Student: The target is a polymerase beta nucleotidyltransferase domain-containing protein from Bacillota: MKRYRVTQEEYDGIIRRLAEVLAQDSNVIFGYLHGSFNEKDNFGDIDIAIFLKVGSEVNFLRYEVRLEESLRKLFPFPVDVRVLNRAPVSFRYSVLKNGRKLVDKDEGLRVEFEASTLSQYFDFYPFRRLYLKEVLDLEI

The starting design is a 71-residue minibinder: NEFEEALKEVIELFEKLREKIKKEIKEGKADPKVVEIFYLIANILKSIIKGPGKTIKALKILRRIIKKMLQ

In silico complex, binder last:
Amino acid sequence: MKRYRVTQEEYDGIIRRLAEVLAQDSNVIFGYLHGSFNEKDNFGDIDIAIFLKVGSEVNFLRYEVRLEESLRKLFPFPVDVRVLNRAPVSFRYSVLKNGRKLVDKDEGLRVEFEASTLSQYFDFYPFRRLYLKEVLDLEI
Amino acid sequence: NEFEEALKEVIELFEKLREKIKKEIKEGKADPKVVEIFYLIANILKSIIKGPGKTIKALKILRRIIKKMLQ
Repeated sequence: MKRYRVTQEEYDGIIRRLAEVLAQDSNVIFGYLHGSFNEKDNFGDIDIAIFLKVGSEVNFLRYEVRLEESLRKLFPFPVDVRVLNRAPVSFRYSVLKNGRKLVDKDEGLRVEFEASTLSQYFDFYPFRRLYLKEVLDLEI
Repeated sequence: NEFEEALKEVIELFEKLREKIKKEIKEGKADPKVVEIFYLIANILKSIIKGPGKTIKALKILRRIIKKMLQ
């Protein structure tokens, strides 16, 4: 497994360029950087989570692949793209917890998405924690 | 108006939750996951207060969560 490091200046430049690409994409309403790239001295890839325009009839998997391919041409690192619109609640929550905003074209829609994610996550919290502790003998 | 009334209600509930969580932290009873969610709620509320989008839907969702956390 290959790990990378960048200077602070390179990191800031990558962030700016990622934000520019996403800003110009008419289907992207808001998006986050998440995952290990937030640790510029020890990351495996650039992880991006995006929320797409509702009602666009875009195939999410095909969109992820095309955007990944486009972004991989701009950087010497692996790039993973994931669409948030129908992602599992646990993934959406992790992006809110650990992620960094890259672009926000509709603040109202973004805050509704974030509030909804917290609501769904909280509704499952006691049940999920109990299940993991009792069935898997894990601490959460 | 409806947005302002909803915002006032949510802010009042949020302050009650803040005091409850503050007490739980002081007493060593606080669930770390609940504290984490509380701070994420705070960030969303700041965005609603400071932002141009006046979303009653987000406020209703926050009201529901905060009421549950106060139980």

Where do they meet?

Tutor: On a helical face of the target, spanning Y93 to K97 and E107 to R129. The binder's helices 2 and 3 lay hydrophobic side chains against target Y93, V111, A115, L118 and F122, with polar contacts around them. Residues numbered above 71 are always the target's. All structures and outcomes here are computed predictions, untested by experiment.

Student: How do E36R and M69L together affect the favourability of binding?

Tutor: It is predicted to fall sharply, leaving no reliable pose. In the starting design, E36 hydrogen-bonds to target Y93 and forms a salt bridge with K97, while M69 touches F122. Arginine may repel K97, but either mutation could be responsible.

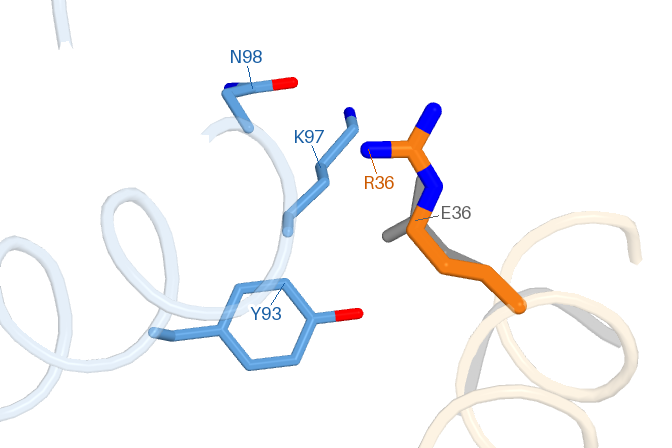
E36R overlaid on the earlier pose near target Y93, K97 and N98, with the old side chain gray, the new one orange and target residues blue. In every panel, a dashed line is a polar contact in that particular model; a bond that most other predictions lack is treated as absent in the text.

Student: Would S47D count as affinity-maturing?

Tutor: No, predicted affinity stays about flat. On helix 2, serine only grazes the target. Aspartate forms salt bridges with K101 and R110 but sits near E107 and E114, so attraction and repulsion may cancel.

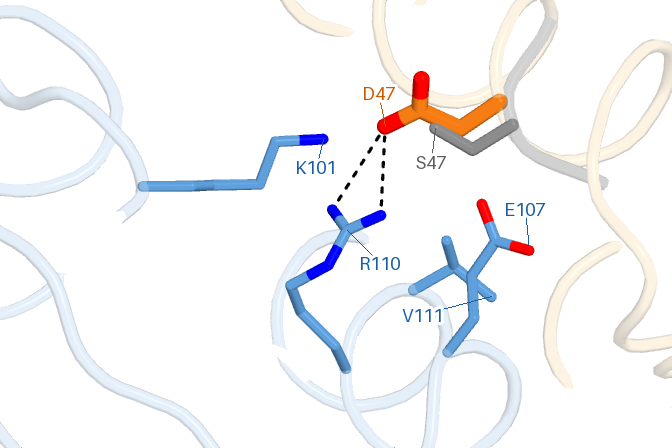
S47D beside target K101, E107, R110 and V111.

Student: Is E19V worth pursuing?

Tutor: No, it is predicted to bind worse. Neither side chain at this helix 1 position keeps contact with the target, so the interface offers no explanation. Valine's lower helix propensity might matter.

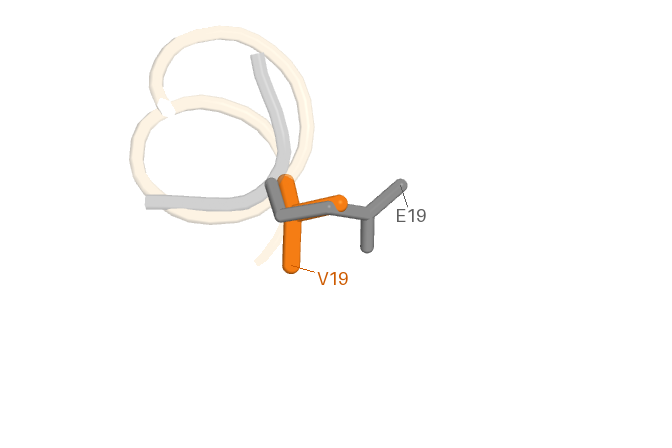
E19V, with no target residue close enough to draw.

Student: How would K50N change the interaction?

Tutor: It is expected to weaken it. This helix 2 position makes no lasting target contact before or after, leaving the cause unclear.

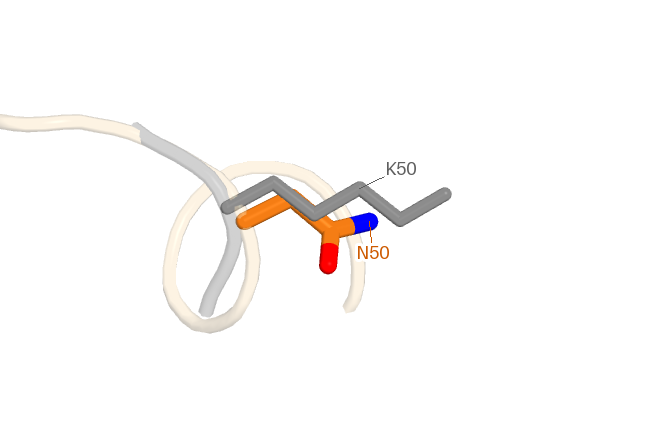
K50N, with no target residue near enough to show.

Student: What do I37V and L40K do to the favourability of binding?

Tutor: The computed drop is large, and no dependable pose remains. On helix 2, I37 lies against target Y93, Y121 and F122, and L40 against Y93 and L118. Trimming one and charging the other probably spoils this hydrophobic patch, though their shares are unknown.

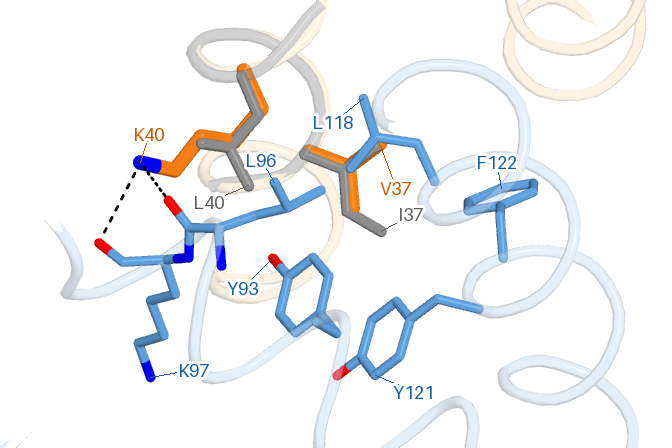
L40K and I37V among target Y93, L96, K97, L118, Y121 and F122.

Student: Does D31G mature affinity?

Tutor: No, it erodes predicted affinity. The loop aspartate hydrogen-bonds to target Y125 and pairs with R129, whereas glycine merely brushes E134. Binder K33 also leaves Y121 and Y125 for L130, and I37 loses F122, suggesting that this end of the binder shifts.

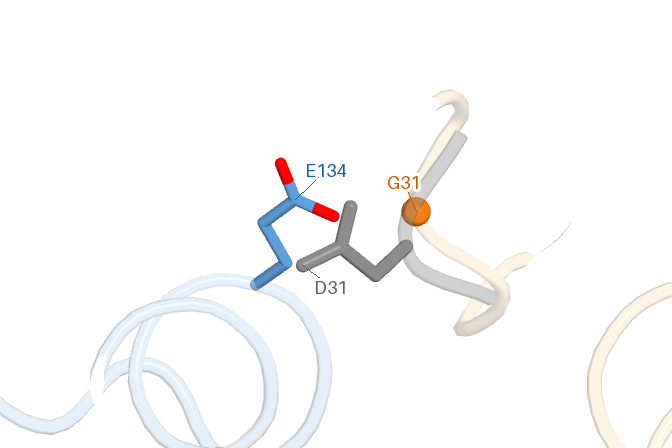
D31G near target E134, with the old binder overlaid on the new pose.

Student: Is V34N worth taking forward?

Tutor: Not for binding alone, which is predicted to be about unchanged. Neither residue holds a target contact from this helix 2 position. Other contacts reshuffle: binder K33 gains a hydrogen bond to Y121, for instance, while D31 loses its bond to Y125.

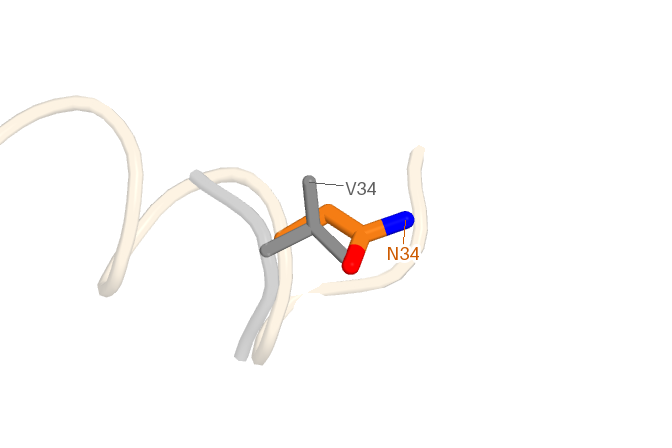
V34N, with no target residue within drawing range.

Student: How would L62I with I65W alter the interaction?

Tutor: They are expected to weaken it greatly, with no trustworthy pose. On helix 3, L62 rests on target A115, and I65 on L118 and S119. Tryptophan may be too bulky there, although isoleucine's different branching at 62 could also contribute.

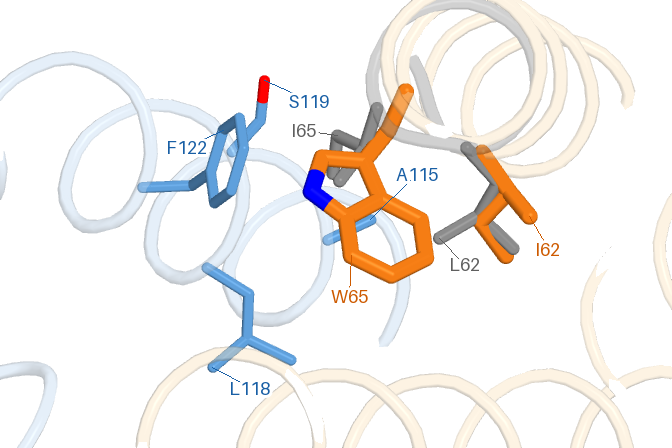
I65W and L62I by target A115, L118, S119 and F122.

Student: How favourable is binding with I44Y and I61W?

Tutor: Far less so in the prediction, which finds no convincing pose. I44 on helix 2 contacts target E114, A115 and L118, and I61 on helix 3 contacts A115 and S116. The helices approach closely around that small alanine, so one or both rings probably lack room.

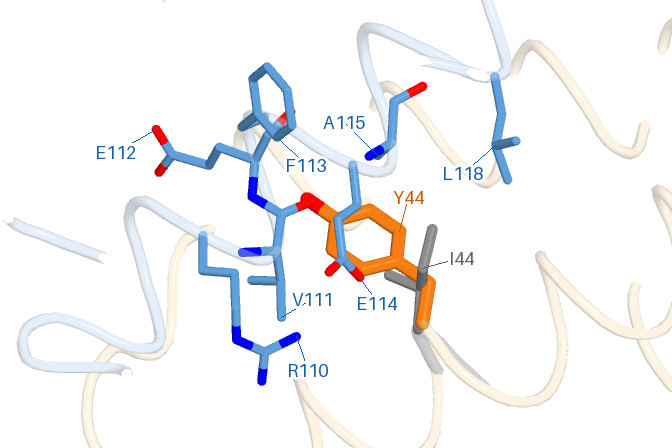
I44Y overlaid on the earlier pose, near target V111, E114, A115 and L118.

Student: Would I48F with G51H be affinity-maturing?

Tutor: No, computed affinity declines. Phenylalanine keeps isoleucine's contact with target V111, and the loop histidine leans on E107, which glycine hardly reaches. Binder I44 gains V111, but D31 loses its salt bridge to R129. These contacts don't clearly explain the decline or single out either mutation.

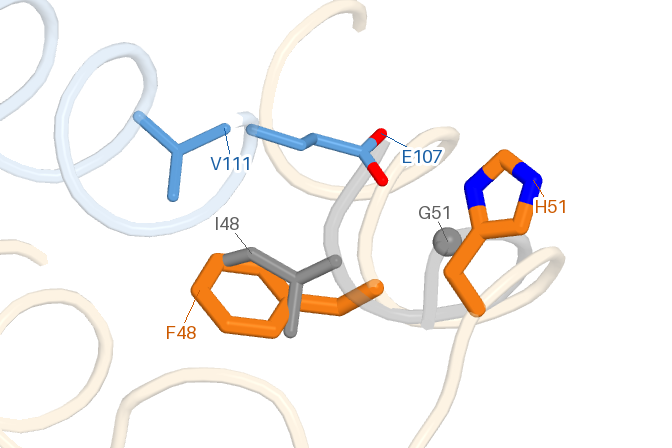
I48F and G51H next to target E107 and V111.

Student: Is the I48K, L62F variant worth pursuing?

Tutor: No, it is predicted to bind much worse, without a credible pose. Lysine brings a charge to where I48 meets target V111, and phenylalanine adds bulk where L62 meets A115. Either could disrupt the packing.

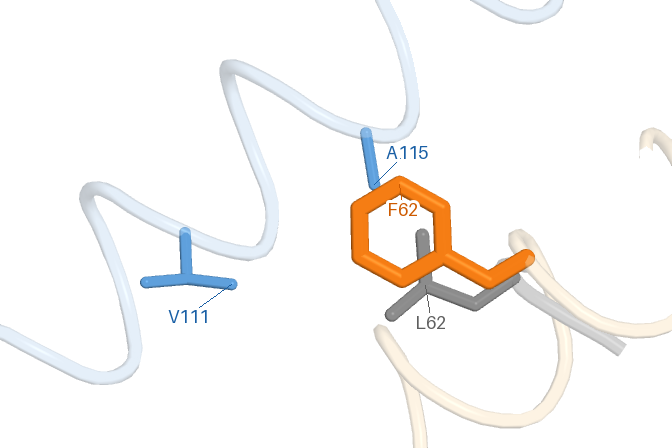
L62F near target V111 and A115.

Student: How would E36D and S47Y change the interaction?

Tutor: They are expected to weaken it severely, and the pose becomes uncertain. Aspartate keeps E36's charge but may fall short of target Y93 and K97. Tyrosine may crowd E107, R110 and V111, which serine only skims. The effects can't be separated.

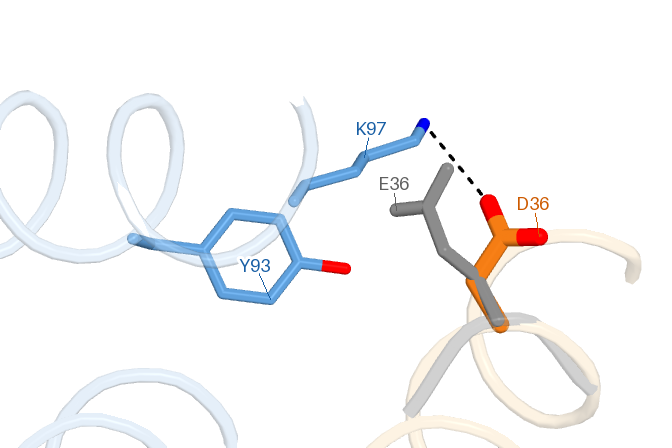
E36D beside target Y93 and K97.

Student: How does the favourability of binding respond to K33V with V34N?

Tutor: It goes up in the prediction, and this variant replaces the starting design as the current lead. K33, on helix 2, lies against target Y121 and Y125 but close to the positive K97. Valine removes that like-charge pairing while only lightly touching Y93 and Y121, and N34 grazes F122. Since V34N alone changes little, K33V is the likelier cause, perhaps by relieving repulsion.

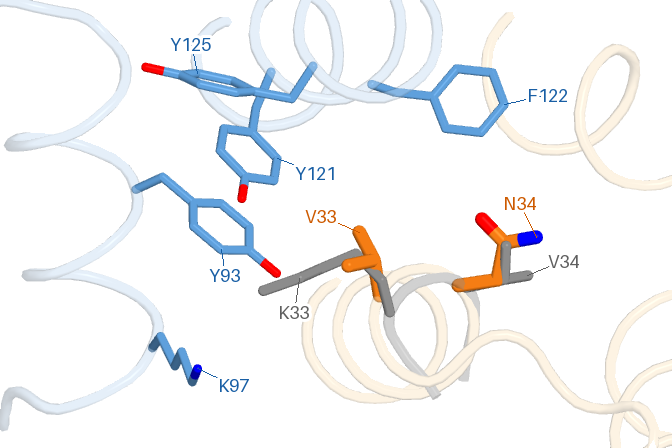
K33V and V34N near target Y93, K97, Y121, F122 and Y125.

Student: Is G53S affinity-maturing on that lead?

Tutor: Yes, predicted affinity rises, making this the current lead. The loop glycine already hydrogen-bonds to target E107 through its backbone. Serine keeps that bond and adds one from its hydroxyl, and binder P52 settles against E107. This probably anchors the loop, outweighing T55's lost packing against E112.

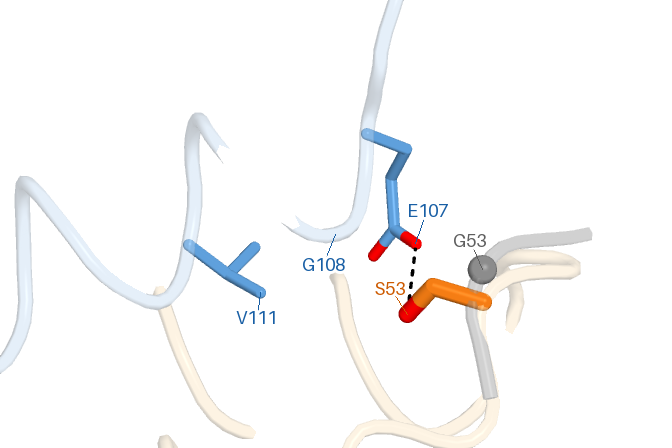
G53S by target E107, G108 and V111.

Student: Is adding I48N and S53Q worthwhile?

Tutor: No, modelled binding is much worse. Glutamine trades serine's bonds to target E107 for one to the backbone of G108. Asparagine still touches V111 but is a polar partner for it, and binder I44 loses V111. The lost anchor and poorer hydrophobic cover may both matter.

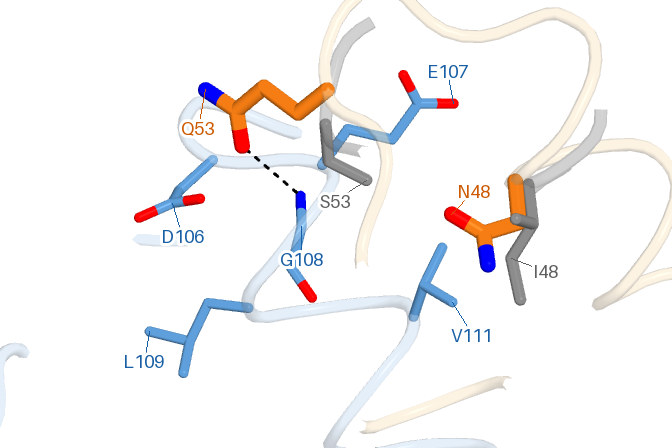
S53Q and I48N near target E107, G108 and V111.

Student: What would M69F do to the interaction?

Tutor: It is predicted to weaken it substantially. Like methionine, phenylalanine contacts target F122 from the end of helix 3. Binder I37 gains Y121 and I44 loses V111, which hardly explains so large a drop. Perhaps the rigid ring fits less well than a flexible chain.

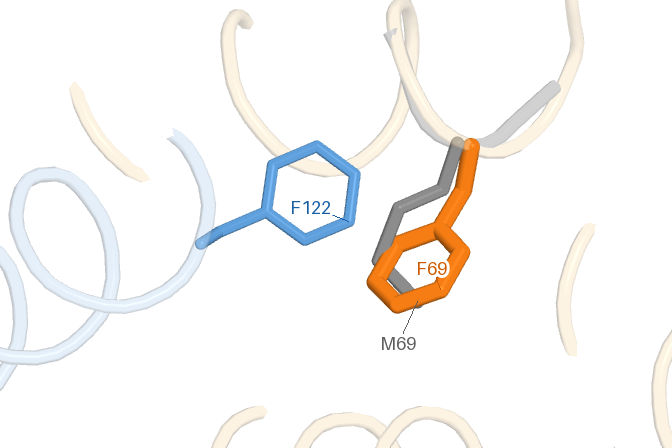
M69F against target F122.

Student: How do I11K and I65L affect the favourability of binding?

Tutor: It is predicted to rise, so this becomes the current lead. Position 11, on helix 1, has no sustained target contact either way. L65 keeps isoleucine's contacts with target L118 and S119 and also reaches F122. Binder V33 gains packing against Y121 and S47 a hydrogen bond to R110, while R64 loses its bonds to S119 and D123. Leucine's fit is a plausible cause, but neither mutation appears alone.

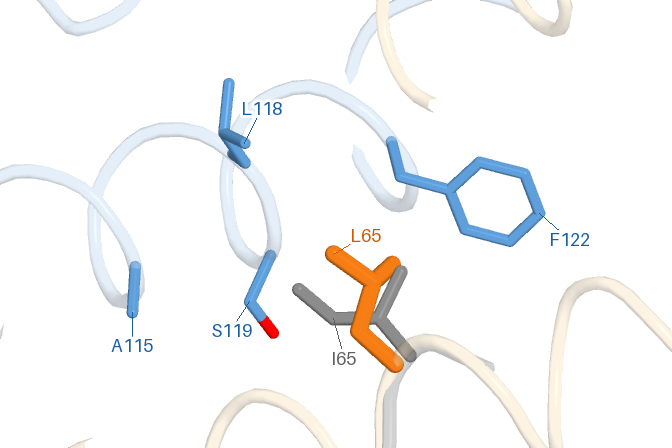
I65L among target A115, L118, S119 and F122.

Student: Which design is best overall?

Tutor: That one, carrying I11K, K33V, V34N, G53S and I65L. It is predicted to bind far better than the starting design, with a confidently modelled interface: NEFEEALKEVKELFEKLREKIKKEIKEGKADPVNVEIFYLIANILKSIIKGPSKTIKALKILRRLIKKMLQ

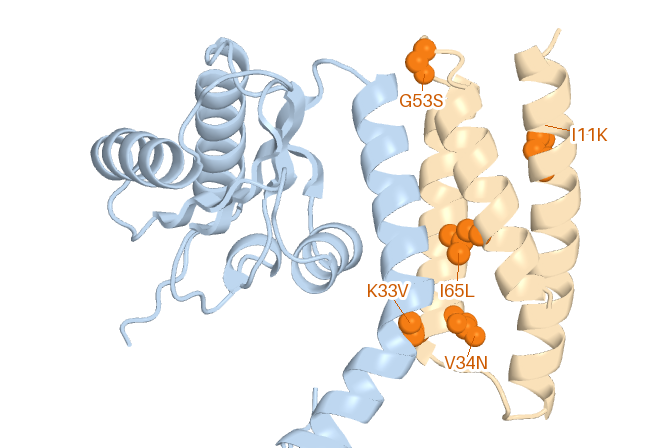
The final complex, with the target pale blue, the binder pale orange and side chains that differ from the start as orange spheres.

Student: So what does this target want from a binder?

Tutor: The predictions favor medium-sized aliphatic side chains at binder positions 37, 40, 44, 48, 61, 62 and 65, covering target Y93, V111, A115, L118 and F122, with methionine rather than phenylalanine at 69. Around that core, they favor glutamate at 36 for Y93 and K97, serine at 53 for E107, valine over lysine at 33, and keeping aspartate rather than glycine at 31.

They disfavor aromatic bulk, charges or polar groups in the core, though that evidence comes mostly from paired mutations. New salt bridges may bring nothing when like charges sit nearby, as at 47, and even positions without target contacts, such as 19 and 50, can lower predicted affinity when changed.